Substitutions in a nanobody against a 4Fe-4S binding domain protein

The target is a 4Fe-4S binding domain protein from Bacillota.

Target sequence, possibly a single domain: MGQYFNVKKNFGFGCMRLPLKGKDIDYENFSKMVDVFLENGFNYFDTAHGYMDGKSELALKKCLTTRYPRDQYVLTDKLSTHHFNRQEEIRPLLESQLQACGVEYFDFYLMHAQDKNIFDD

Starting nanobody, numbered sequentially along the chain: QVQLVESGGGLVQAGGSLRLSCAASGSTFSTLTMGWYRQAPGKQRDFLAVITGGGRTRYADSVKGRFTISRDNAKNTAYLQMNSLKVEDTAVYYCAAVKRDPTLTLYWGQGTQVTVSS

All structures and outcomes here are computed predictions, not measurements, and real binding may differ.

Design 1 makes the substitution L104W in CDR3, and predicted affinity falls sharply. The original leucine rests against target H49, L93 and Q97, with a backbone hydrogen bond to H83. With tryptophan, the model cannot place the nanobody reliably, perhaps because the double ring is too bulky here. The starting nanobody remains the reference, the best design so far.

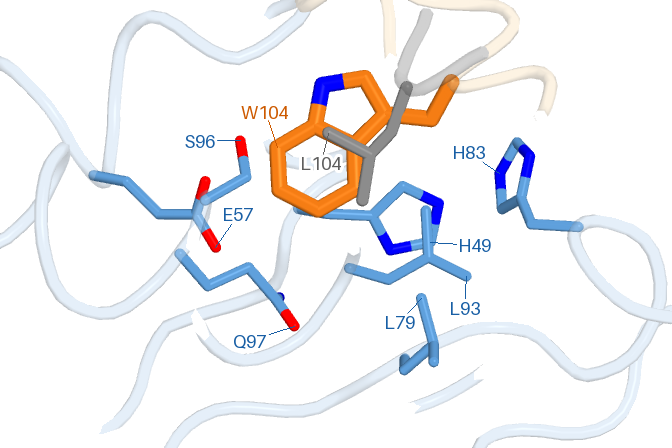
L104W near target H49, L93 and Q97, with the old side chain gray, the new one orange and target residues blue. Here and below, any dashes link polar atoms that lie close in one sampled model; the text follows the consensus of the predictions, so the two can differ.

Design 2, G53N/G54Y in CDR2, underperforms in silico. Both glycines hydrogen-bond to target Q99 through their backbones. Those bonds disappear, leaving the asparagine grazing Q99 and the tyrosine lying against it. Lost hydrogen bonding may contribute, though neither substitution can be singled out.

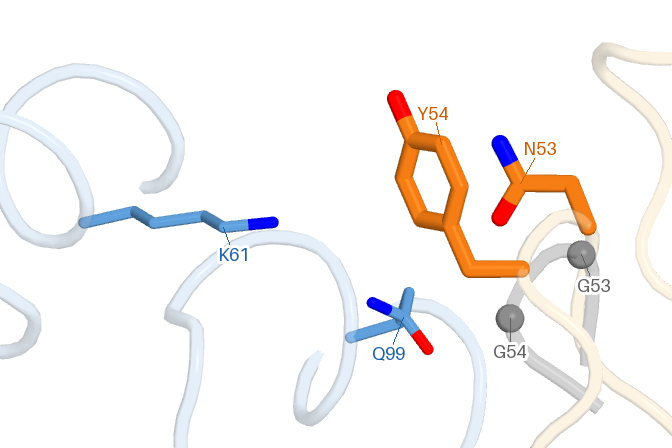
G53N/G54Y with target K61 and Q99.

Design 3, R58Y in CDR2, is expected to enhance affinity and becomes the reference. The arginine forms a salt bridge with target E95 but sits close to the positive R91. Tyrosine gives up the bridge and hydrogen-bonds to R91, while binder T52 gains contact with target Q99. Relief of charge repulsion plausibly outweighs the lost bridge.

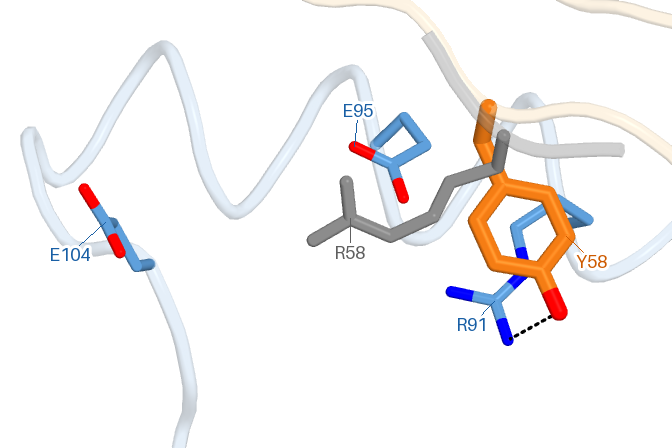
R58Y with target R91, E95 and E104.

Design 4, P102S in CDR3, leaves predicted affinity about level and is not kept. Serine touches target D53 as proline does, suggesting that this contact does not need the rigid ring.

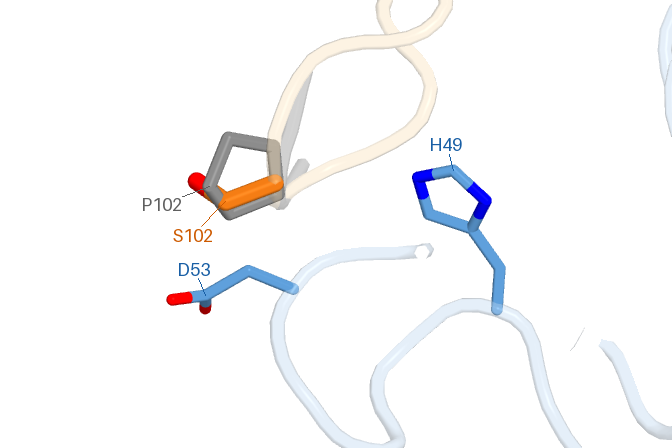
P102S beside target H49 and D53.

Design 5, T103G/L106P in CDR3, is far less likely to bind, by the model. In the reference, the T103 backbone hydrogen-bonds to target H83, and binder L106 leans on target E89. The variant has no dependable bound arrangement. Glycine loosens a backbone and proline restricts it, so either could disturb the loop.

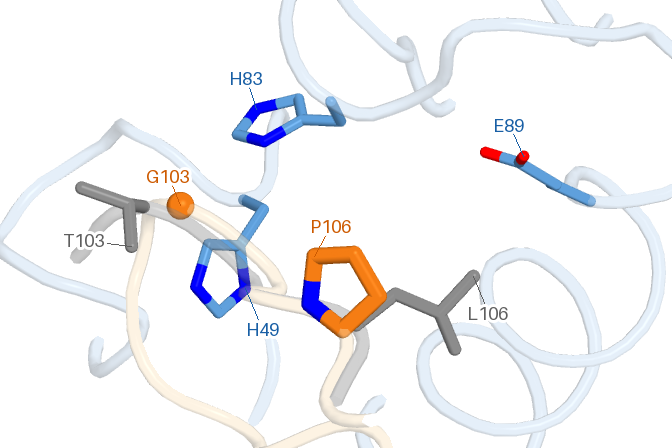
T103G/L106P laid onto the reference pose, with target H49, H83 and E89.

With L104K/L106I in design 6, predicted affinity drops steeply. The two leucines contact target H49, H83, L93, Q97 and E89 between them, and without them the modelled pose is uncertain. Burying a charged lysine is a plausible cost, but the branched isoleucine may also matter.

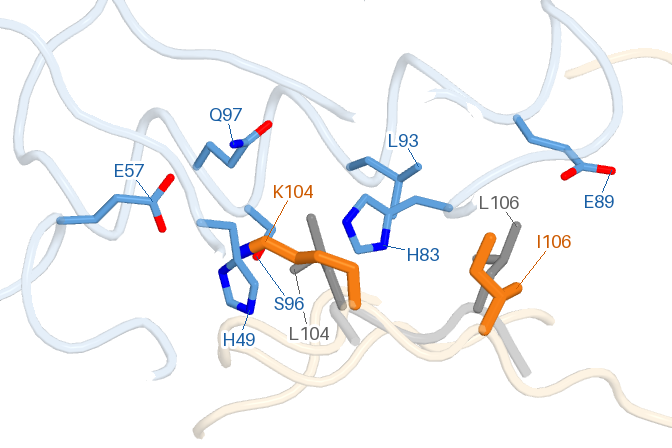
L104K/L106I laid onto the reference pose, with target H49, H83, E89, L93 and Q97.

Design 7, G54L, performs much like the reference in silico and is set aside. Leucine keeps the backbone hydrogen bond to target Q99 and adds packing there, while binder P102 loses contact with target D53. The two effects may cancel, or both may be minor.

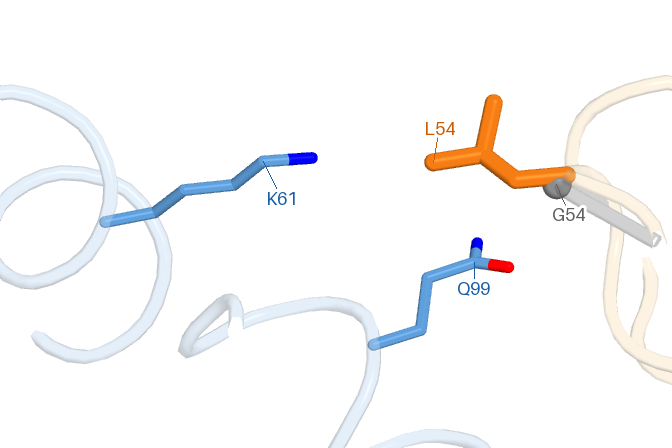
G54L with target K61 and Q99.

Design 8, Y58G, is about as likely to bind, by the model, so tyrosine stays. Glycine loses the hydrogen bond to target R91 and hardly reaches that residue. The earlier gain at this position therefore probably owes more to removing arginine than to tyrosine's own contacts.

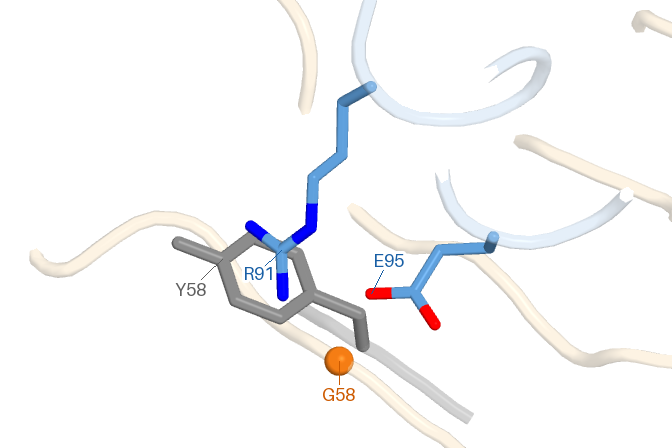
Y58G with target R91 and E95.

Design 9 combines G54D/P102R, and predicted affinity rises, so both enter the reference. Arginine adds a salt bridge to target D53, which proline only touches. The aspartate lies against target Q99 without glycine's backbone hydrogen bond, and binder T52 also loses its bond to that glutamine. The new charge pair is an appealing explanation, but neither substitution is tested alone.

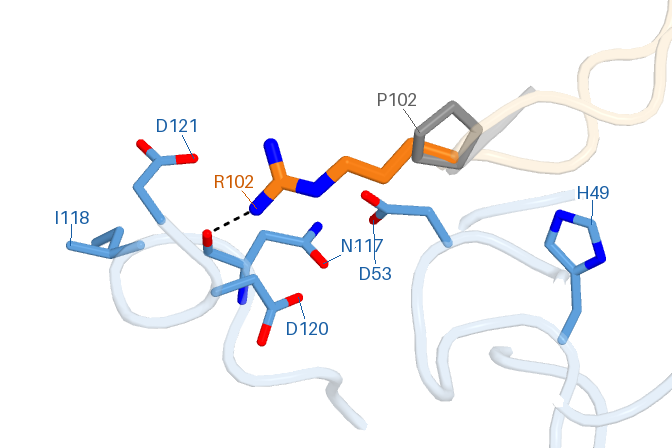
P102R with target H49, D53, D120 and D121.

Design 10, G53S, makes no appreciable difference to predicted affinity and is not carried forward. Serine retains the backbone hydrogen bond to target Q99 and adds one through its hydroxyl. That bond may do little more than replace one to water.

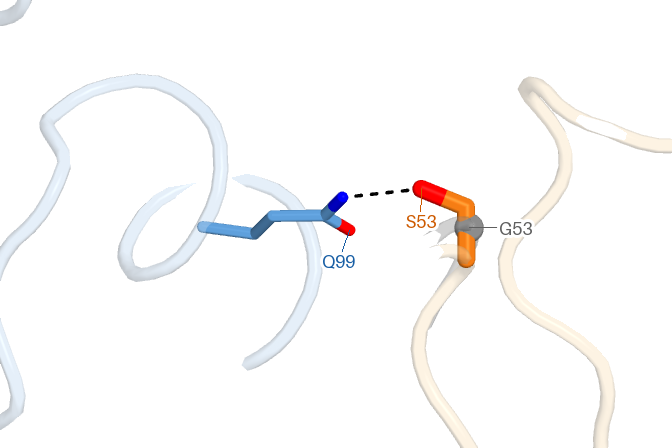
G53S beside target Q99.

Design 11, Y58D/L104T, is expected to reduce affinity greatly. Aspartate turns the hydrogen bond with target R91 into a salt bridge but approaches the negative E95, mirroring arginine's conflict. Threonine hydrogen-bonds to target H83 yet loses leucine's contacts with L93 and Q97, and binder D101 loses its backbone bond to target H49. Repulsion and poorer filling could both contribute.

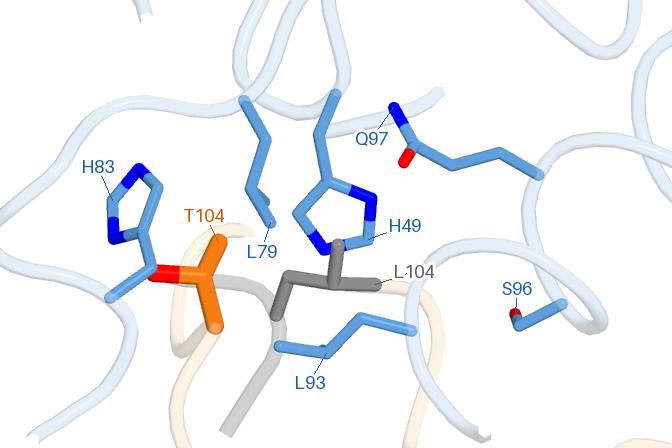
L104T with target H49, H83, L93 and Q97.

Design 12, D54G/R100N, is less likely to bind, by the model. Glycine restores the CDR2 hydrogen bonds to target Q99. In CDR3, asparagine bonds to target H49 and S96 but gives up arginine's salt bridge with E57, its bond to the target G54 backbone and its contact with A100. The long, charged side chain is probably missed, although the accompanying reversion clouds this reading.

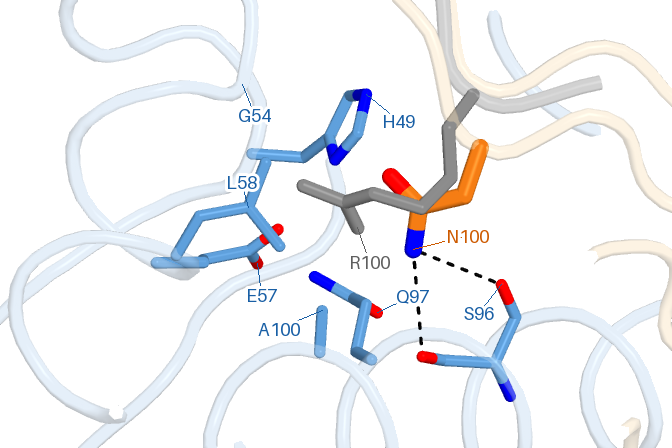
R100N with target H49, G54, E57, S96 and A100.

Design 13, Y58V/L104Y, outperforms the reference in silico and replaces it. Valine lies against target R91 and E95 with no charge to repel either. Y104 keeps leucine's contacts, extends to target L79, H83 and S96, and hydrogen-bonds to S96 and the L93 backbone. Binder L106 also reaches target L93. The ring seems to fill this pocket more fully while its hydroxyl finds polar partners, though this design alone cannot divide the credit.

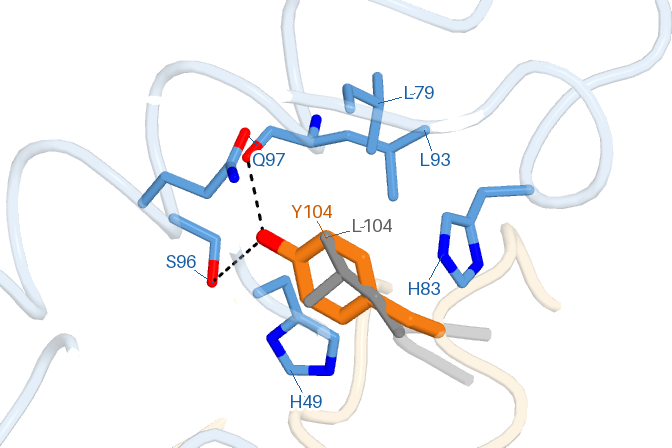
L104Y among target H49, L79, H83, L93, S96 and Q97.

Design 14 carries D101E/Y104R, and predicted affinity falls a long way. The reference has a backbone bond from D101 to target H49 and a tyrosine filling the pocket, whereas the variant yields no trustworthy complex. As with lysine, a positive charge may suit the partly hydrophobic pocket poorly, though the glutamate's share is unknown.

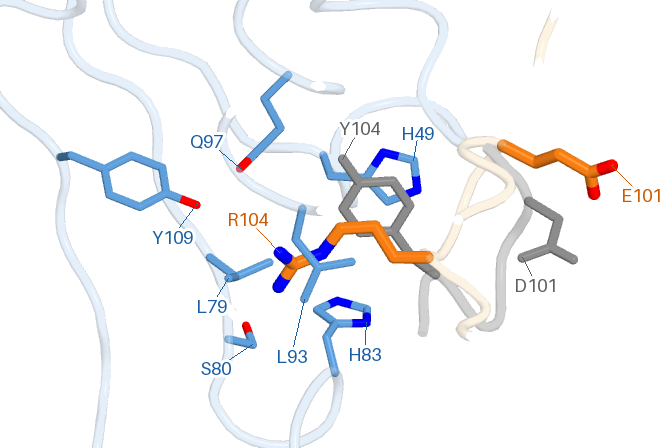
D101E/Y104R laid onto the reference pose, with target H49, L79, H83, L93 and Q97.

Design 15, D54T, underperforms heavily in silico. Threonine touches target Q99 just as aspartate does, so local contacts do not explain the result. The losses appear in CDR3, where R100 packing against target H49, the Y104 backbone bond to target H83 and the L106 contact with target L93 all disappear.

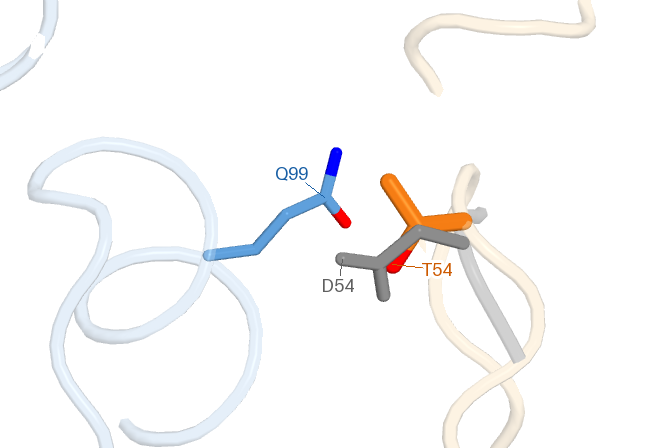
D54T beside target Q99.

Design 16, T33I in CDR1, is expected to reduce affinity. Threonine sits against target P92, whereas isoleucine meets S96. Binder T52 and R100 lose packing against target E95 and H49, respectively, suggesting that the larger side chain shifts how the nanobody sits on the helix.

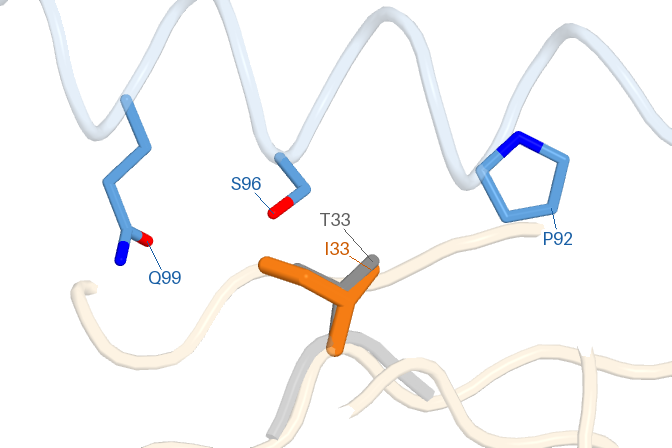
T33I with target P92, S96 and Q99.

Design 17, V98A/Y104F in CDR3, is much less likely to bind, by the model. Alanine only skims target P92 and L93, which valine covers. Phenylalanine keeps the ring contacts but none of tyrosine's hydrogen bonds. A hydrophobic gap, the missing hydroxyl or both could account for the loss.

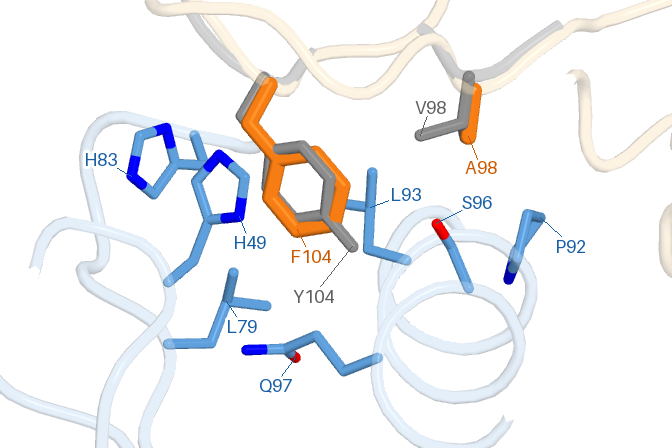
V98A/Y104F with target H83, P92, L93 and S96.

Design 18 is the reversion Y104L, and predicted affinity falls. Leucine still meets target H49, L93 and Q97, but the hydrogen bonds and the contacts with L79, H83 and S96 are gone. Because binder V58 is unchanged, this comparison isolates a benefit from tyrosine.

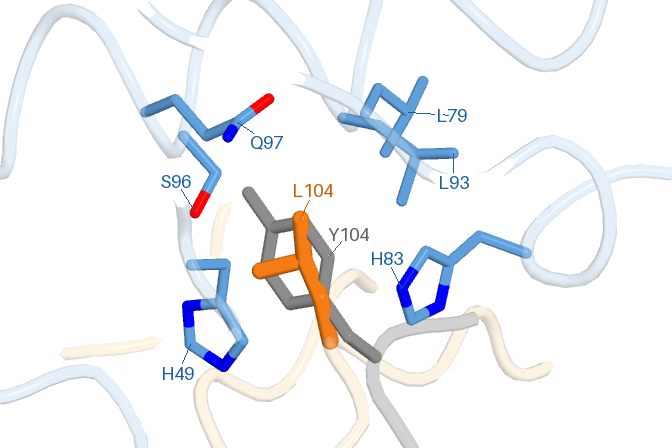
Y104L among target H49, L79, H83, L93, S96 and Q97.

Design 19, Y104T/T105W, underperforms by a wide margin in silico. Threonine at 104 makes no lasting contact with the target. Position 105 loses its bond to the target H83 backbone, and its tryptophan takes over the contacts with H49, L79, H83, L93 and Q97. A ring supplied from the neighboring position, without tyrosine's hydrogen bonds, appears to be a poor replacement.

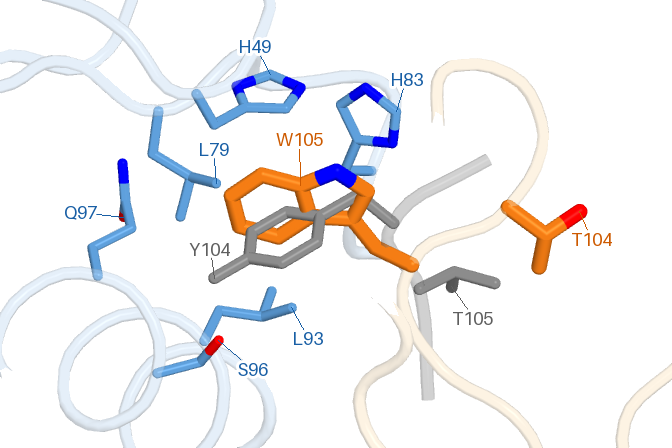
Y104T/T105W among target H49, L79, H83, L93 and Q97.

The best design overall is design 13, which carries G54D/R58V/P102R/L104Y relative to the start. It is far more likely to bind than the starting nanobody, by the model, and its interface is predicted with confidence.

Final sequence: QVQLVESGGGLVQAGGSLRLSCAASGSTFSTLTMGWYRQAPGKQRDFLAVITGDGRTVYADSVKGRFTISRDNAKNTAYLQMNSLKVEDTAVYYCAAVKRDRTYTLYWGQGTQVTVSS

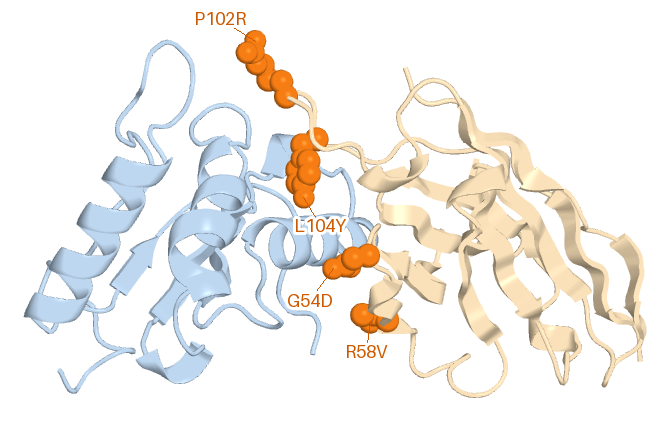
The whole final complex, with the target pale blue, the binder pale orange and side chains that differ from the start as orange spheres.

The predictions favor a binder anchored by CDR3. Tyrosine is the preferred residue tried at 104, offering a ring for the pocket around target H49, L79 and L93 and a hydroxyl for S96 and the L93 backbone. Arginines at binder 100 and 102 pair with target E57 and D53, while hydrophobic residues at 98 and 106 cover target P92, L93 and E89, although support for these choices comes from paired substitutions. Framework residues Y37, Q44, F47 and W108 contact the target stretch from R86 to P92 and remain untested.

Outside CDR3, the model prefers an uncharged residue at binder 58, between the opposite charges of target R91 and E95, and threonine over isoleucine at 33. At binder 54, aspartate fares far better than threonine for unclear reasons, and extra contacts with target Q99 bring no evident gain. The predictions argue against tryptophan at 104 and, less directly, against charged or short side chains there, shrinking positions 98 or 100, and combining glycine at 103 with proline at 106.